# Side-chain changes in a nanobody against peroxiredoxin

The target is a peroxiredoxin from the Terrabacteria group: MTGKAVISLTTGLEDPERVTVAFLVAVGAAEEGRPTLMFLTKEAVRLVVPGTATGTACTGCPPLETLMKRYRAAGGTYLACPICVDAKGLDGTGFIDGAEVGGTVPMWRWIGDEGATTFSY

The starting nanobody, numbered sequentially along the chain: QVQLVESGGGLVQSGDSLRLSCTASGRTSRFNLMGWYRQAPGKRRELVADIYLYGTTQYADSVKGRFTISRDNTKDTVYLQMNSLKPEDTAVYYCNAIASEDDEEYWGKGTQVTVSS

Modelled complex:
Amino acid sequence: MTGKAVISLTTGLEDPERVTVAFLVAVGAAEEGRPTLMFLTKEAVRLVVPGTATGTACTGCPPLETLMKRYRAAGGTYLACPICVDAKGLDGTGFIDGAEVGGTVPMWRWIGDEGATTFSY
Amino acid sequence: QVQLVESGGGLVQSGDSLRLSCTASGRTSRFNLMGWYRQAPGKRRELVADIYLYGTTQYADSVKGRFTISRDNTKDTVYLQMNSLKPEDTAVYYCNAIASEDDEEYWGKGTQVTVSS
């Protein structure tokens, strides 16, 4: 399978169920062997700060931290919007493995000419 | 100030190989994307290959299977191994890099690759 996936996530842990669903979709794509990118804006940029996902679990779901570990193990990566990172006072050099500061330019270069299946949360 | 310095271009014969390299200097931040573009006379600049910080690659259809991009993140260096060169690969090859913190785009001055038949 060669189709790419982009999951755009604007929601942080103010809605942990939405975040968990986004990661279930992202893990599903990455574990199927799709190149997968999570594009993080607004409160979602906080998710790649180490420790933020610890203790988050919706009823009947795997813990968020477990989903994030699976996502990375399957080769999944993140771009955290630099405007949002800066607005939140975050230091992008301390983000979790597989996370990088980058905006729409590297995102559209990542999607390229062949396109991607996209989801928004 | 970021400067991209290419090397490895030259004149070769059809079927030969070349290896291009490009090193970024003048910045200590990471580059989320590095790559190679090329431009032949009278044509638009086109993507040849690019590579993301964590290793995802993209190739133009015309070079797929013949060219390989790689990067060494400890040296901020990107490489393009060009095998089975054809006259239609003749172009100026430009290094490109995108800085992680602000999406600022940088270009090298270019290196000529000429493939004679």

All structures here are computed, and the effect of each change is judged from the predicted interface rather than measured.

## Y52D

Changing Y52 in the nanobody's CDR2 to aspartate makes the modelled interaction much weaker. The tyrosine rests against the target's helical P106 and W110 and hydrogen-bonds to their backbone. With aspartate, no reliable placement emerges, probably because a short, charged side chain supplies neither the reach nor the ring. The starting design remains the reference for comparison.

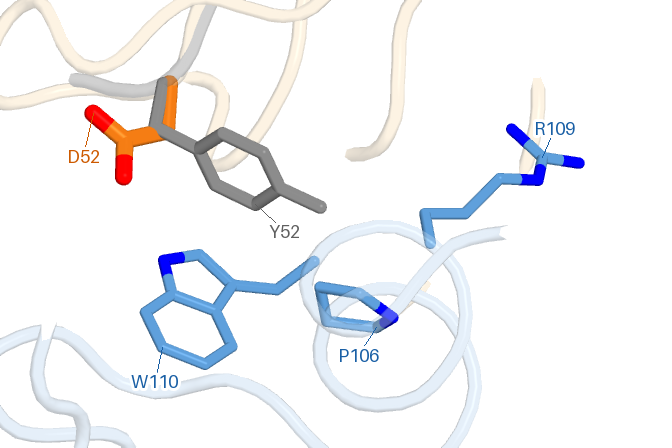
Y52D laid onto the earlier pose, with the old side chain gray, the new one orange and target P106, R109 and W110 blue. Only one of the repeated predictions is pictured each time, with dashes for its possible hydrogen bonds; only those that persist from model to model count as bonds in the text.

## N32V

With N32V in CDR1, the modelled interaction gets stronger. Asparagine hydrogen-bonds to the backbone of target V101 and touches P106, whereas valine nestles against V101 and G102, a patch that may prefer nonpolar contact. Nearby, binder R30 gains a salt bridge to target D86. This design becomes the reference.

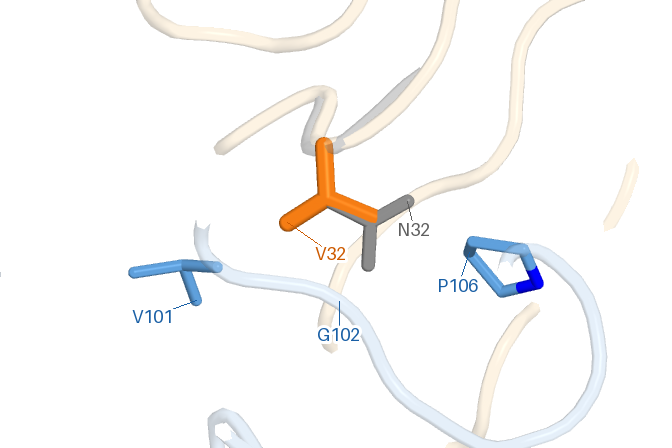
N32V by target V101, G102 and P106, with the old binder laid onto the new pose.

## Y54L and I98F

Pairing Y54L in CDR2 with I98F in CDR3 greatly weakens the modelled interaction. Leucine loses the tyrosine's hydrogen bond to the target's D91 backbone and trades contact with G92 for F95. The bulkier F98 keeps target V105 but meets R109 instead of P106, while binder L33 loses both P106 and R109. Crowding is plausible, but either change could be responsible, and neither is kept.

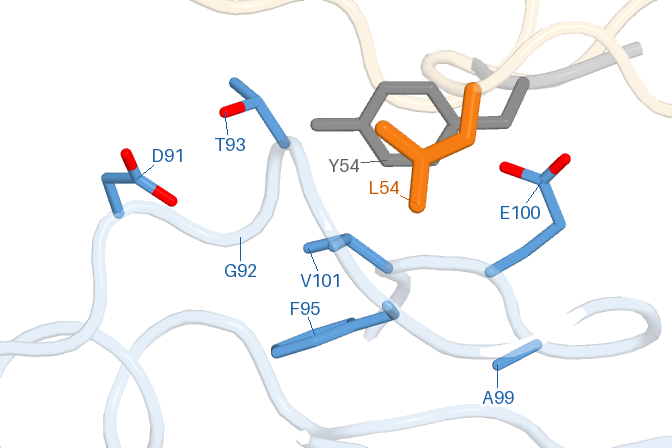
Y54L among target D91, G92, T93, F95 and E100.

## Y54F

Y54F leaves the modelled interaction about level. The ring still lies against target G92 and E100, although the hydrogen bond to D91 and the contact with T93 disappear. The hydroxyl therefore seems dispensable. The reference keeps tyrosine.

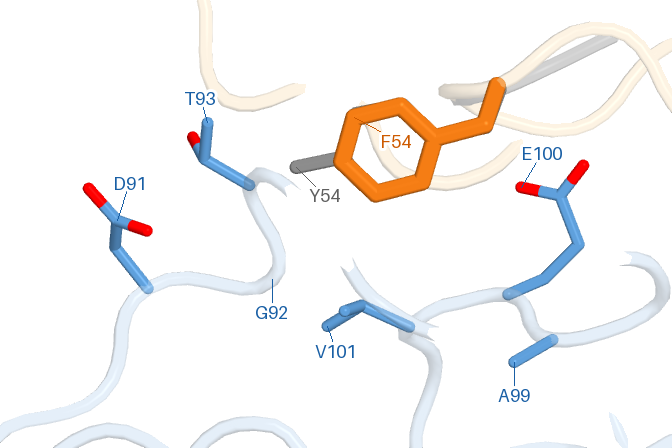
Y54F beside target D91, G92, T93 and E100.

## Y52P

Proline at binder position 52 gives a far weaker modelled interaction. In this reference, Y52 touches target L79 and E100 and hydrogen-bonds to the P106 backbone. Proline cannot span that distance and also constrains the loop, which may be why the nanobody finds no dependable position. Y52 stays.

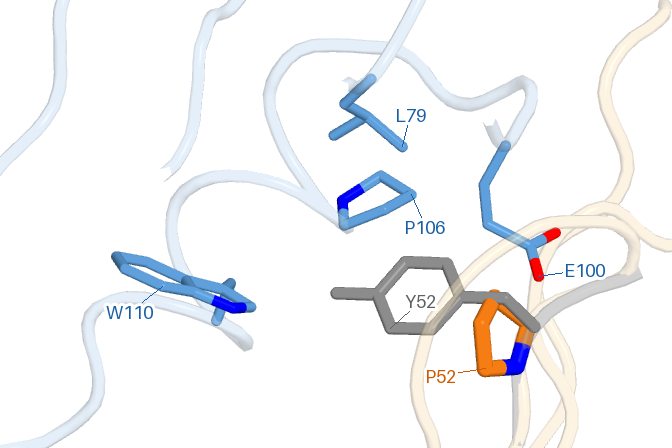
Y52P laid onto the earlier pose, near target L79, E100, P106 and W110.

## G55S

After G55S in CDR2, the modelled interaction is essentially unchanged. Glycine's backbone hydrogen-bonds to target E100, while serine only grazes that residue. A small side chain appears tolerable without adding anything, and it is not adopted.

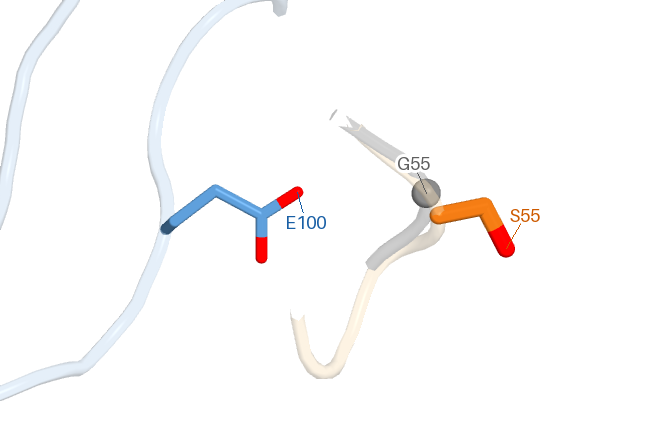
G55S next to target E100.

## V32N and Y54F

Combining V32N with Y54F makes the modelled interaction much weaker. The nanobody shifts: N32 regains its hydrogen bond to the target's V101 backbone, F54 moves toward T77 and G98, and binder R30 loses its salt bridge to D86. Since Y54F alone is neutral, losing valine is the likelier cause. The reference stands.

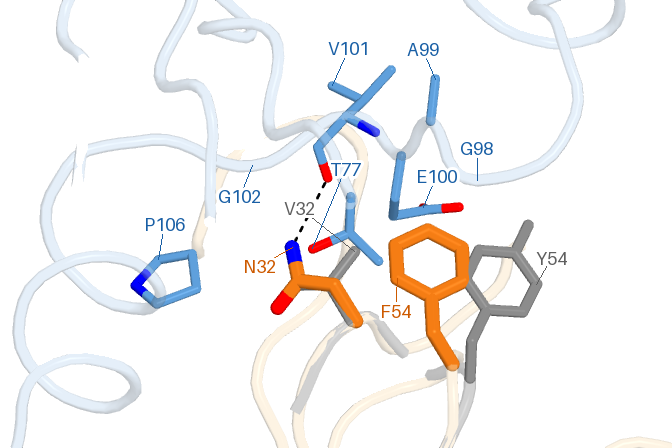
V32N and Y54F by target T77, G98, E100, V101 and P106, with the old binder laid onto the new pose.

## L33I

The modelled interaction weakens with L33I in CDR1. Leucine touches both P106 and R109 on the target helix, but isoleucine touches only P106. The two are equally large, so branching closer to the backbone probably costs the reach to R109. Leucine is retained.

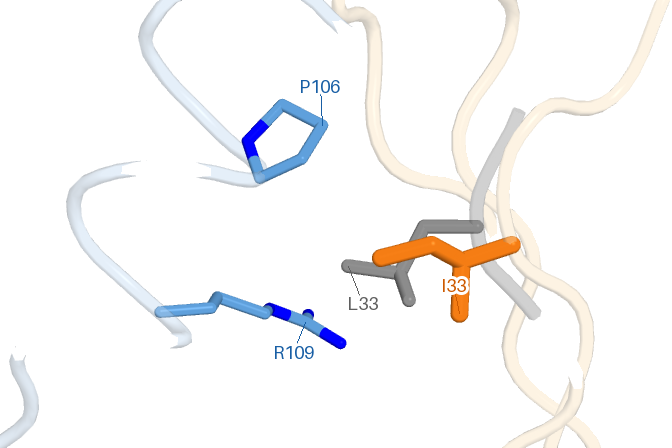
L33I facing target P106 and R109.

## D103V

Replacing D103 in CDR3 with valine weakens the modelled interaction. Aspartate lies against target G103 and V105 and hydrogen-bonds to the backbone of T104 and V105. These residues begin a helix, where exposed backbone NH groups typically welcome a carboxylate. Valine cannot accept such bonds and barely reaches them, so aspartate stays.

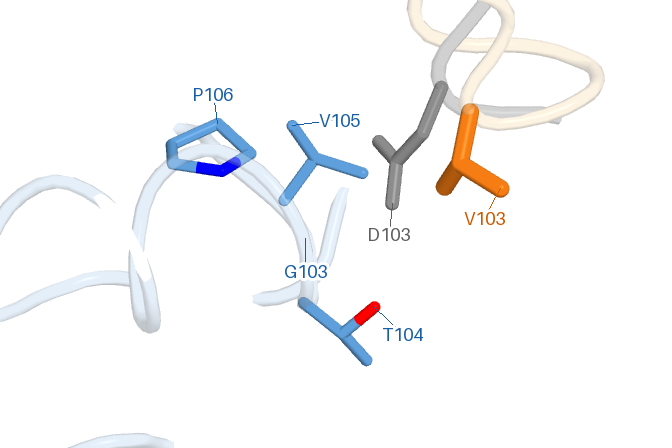
D103V at target G103, T104, V105 and P106.

## I98V

Trimming I98 to valine makes little difference to the modelled interaction. Both side chains sit against target V105 and P106, suggesting that isoleucine's extra carbon contributes little. The reference keeps I98.

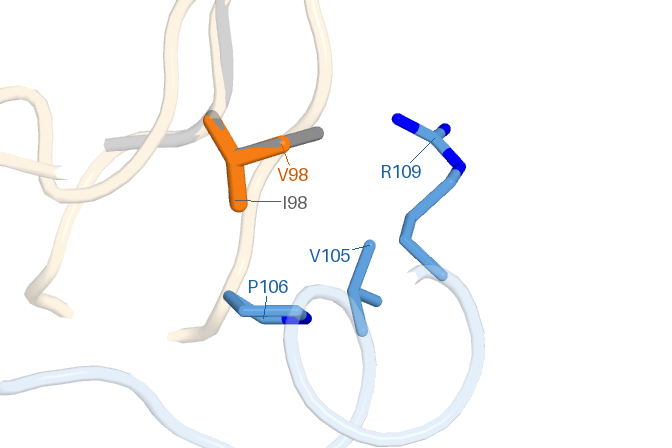
I98V near target V105, P106 and R109.

## Y54F and Q58I

Together, Y54F and Q58I in CDR2 strengthen the modelled interaction. F54 again gives up the hydrogen bond to target D91 while staying on G92 and E100. Isoleucine, like glutamine, touches target W110, but offers its ring a wholly nonpolar partner. Because Y54F alone is neutral, Q58I probably supplies the gain, though it is not tested separately. Both changes enter the reference.

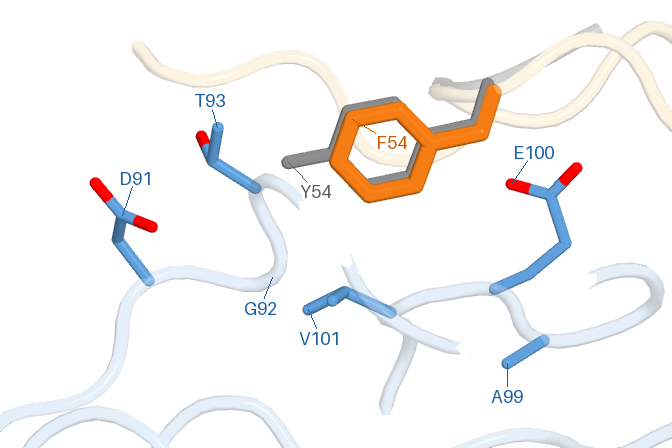
The Y54F change of this pair, with target D91, G92, T93 and E100.

## E101Y

E101Y in CDR3 yields a weaker modelled interaction. Neither glutamate nor tyrosine makes steady contact with the target, and binder R30 even gains a hydrogen bond to the target's D91 backbone. The contacts do not explain the loss, and the change is dropped.

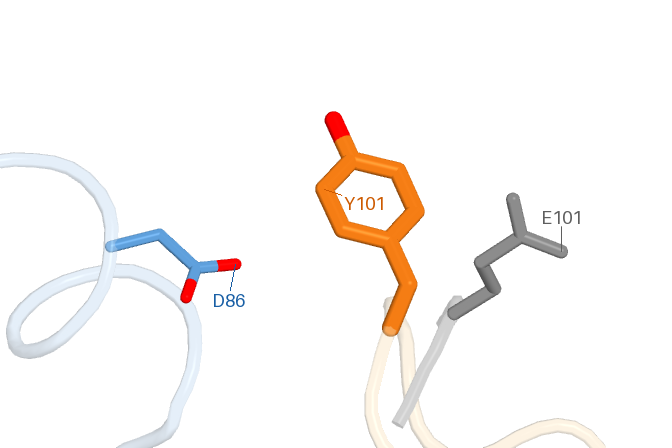
E101Y shown with target D86.

## V32N

On its own, V32N weakens the modelled interaction sharply. Asparagine touches target V101 and G102 just as valine does, so it may be paying to bury a polar amide without a hydrogen-bond partner. Elsewhere, binder D50 gains a salt bridge to target R109, but R30 loses its bridge to D86 and S100 leaves P82. Valine remains.

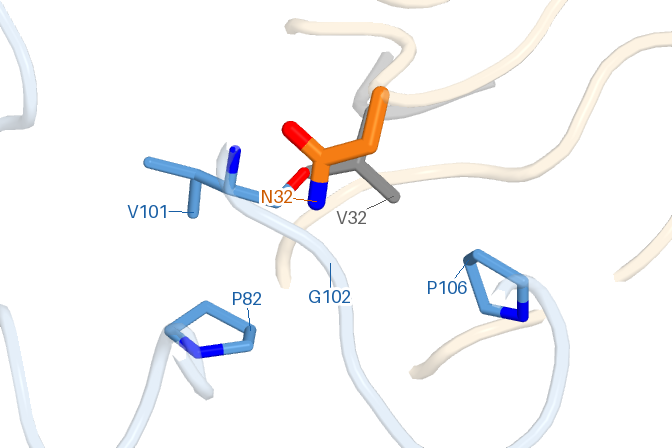
V32N with target P82, V101, G102 and P106.

## Y52D

Made on the current reference, Y52D leaves the modelled interaction far weaker. Here tyrosine contacts target L79, E100 and P106 and hydrogen-bonds to the P106 backbone. Aspartate again produces no trustworthy arrangement, suggesting that the accumulated changes cannot substitute for this ring. Y52 is kept.

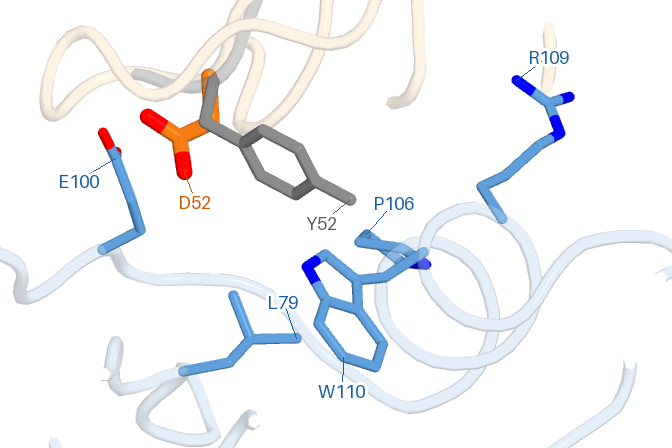
Y52D laid onto the earlier pose, among target L79, E100, P106, R109 and W110.

## D50W

With D50W in CDR2, the modelled interaction holds roughly steady. Aspartate only skims target R109, whereas tryptophan packs against it. Aromatic rings can pair well with arginine, but that benefit may merely offset the lost charge attraction. The reference keeps D50.

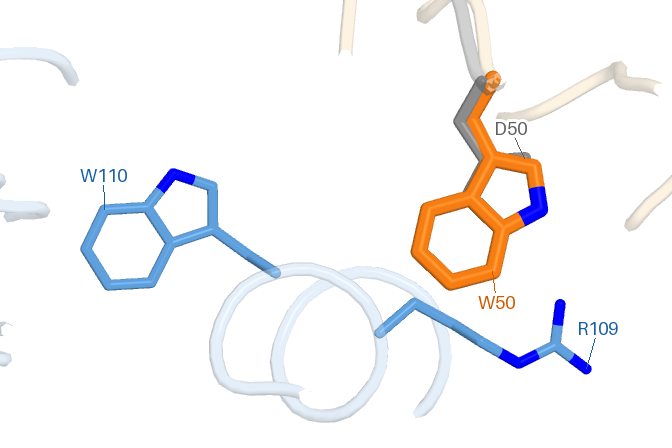
D50W beside target R109 and W110.

## L53S

L53S in CDR2 makes the modelled interaction stronger. Leucine hydrogen-bonds to target E100 only through its backbone, while serine bonds through its side chain, a hydroxyl being a natural partner for a carboxylate. The nanobody also shifts, so that its R30 exchanges target D86 for a salt bridge with E100, and V32 moves from V101 to E100. The gain may come from this whole regrouping around the glutamate. The design becomes the reference.

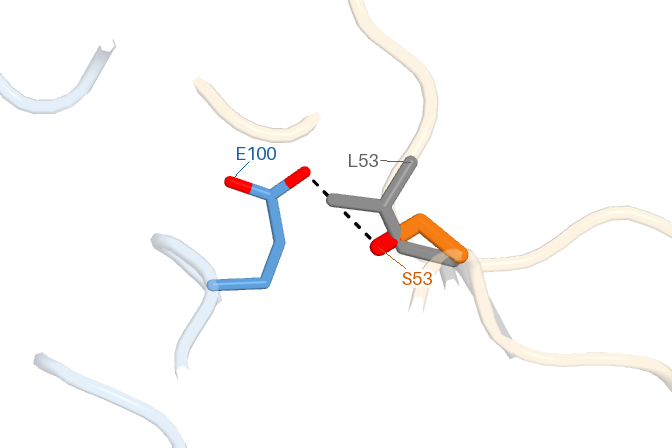
L53S at target E100, with the old binder laid onto the new pose.

## D50Q and Y52W

When D50Q accompanies Y52W, the modelled interaction gets weaker. Glutamine, like aspartate, hardly reaches target R109. Tryptophan preserves the packing on P106 and W110 but loses tyrosine's hydrogen bonds to their backbone, and binder F54 slips off target L79 and E100. The missing hydroxyl is a plausible cause, although the two changes cannot be separated. Neither is carried forward.

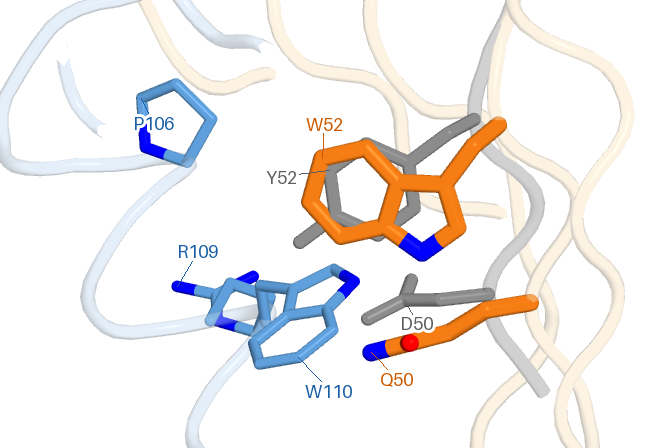
D50Q and Y52W near target P106, R109 and W110.

## L33G

Removing the side chain with L33G weakens the modelled interaction. Leucine leans on target R109, while glycine makes no lasting contact. Binder D50 moves against R109, apparently without compensating. As with isoleucine, the loss suggests that leucine's reach matters, and L33 stays.

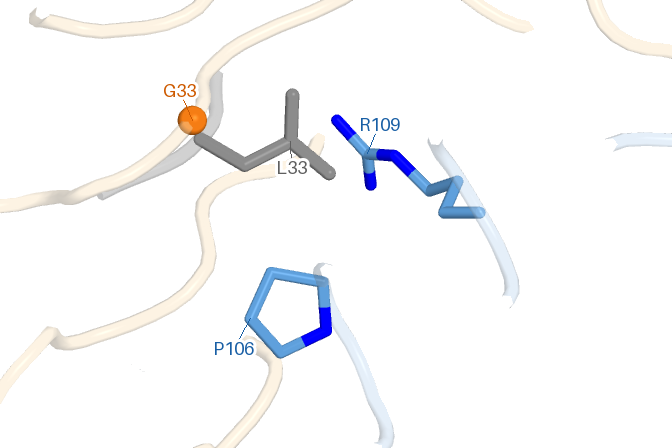
L33G opposite target P106 and R109.

## What this target wants from a binder

The best design carries N32V, L53S, Y54F and Q58I, and its modelled interaction is much stronger than that of the start, with a confidently predicted interface.

Its sequence is: QVQLVESGGGLVQSGDSLRLSCTASGRTSRFVLMGWYRQAPGKRRELVADIYSFGTTIYADSVKGRFTISRDNTKDTVYLQMNSLKPEDTAVYYCNAIASEDDEEYWGKGTQVTVSS

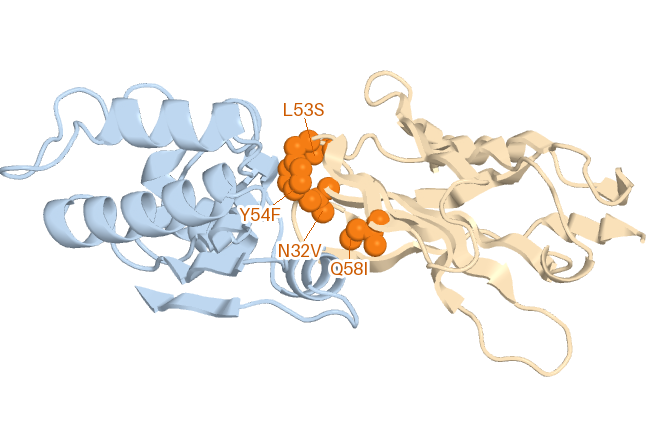
The final complex, with the target pale blue, the binder pale orange and side chains that differ from the start as orange spheres.

Along the target helix, the predictions favor tyrosine at binder position 52, whose ring covers P106 and W110 while its hydroxyl reaches their backbone. They also favor leucine at 33 against R109, aspartate at 103 at the start of the helix and, probably, isoleucine at 58 against W110. Isoleucine or valine serves at 98, on target V105. Binder Y37, N96 and E105 give R109 polar partners, though their importance is untested.

Around target E100, the predictions favor a small, nonpolar valine at binder position 32 and a serine at 53, which joins binder R30 and S100 in engaging the glutamate. Either phenylalanine or tyrosine appears to suit 54.

The changes predicted to cost most are aspartate or proline at 52, asparagine at 32, and the pairing of L54 with F98. Isoleucine or glycine at 33, valine at 103, tyrosine at 101 and the pairing of Q50 with W52 are also disfavored.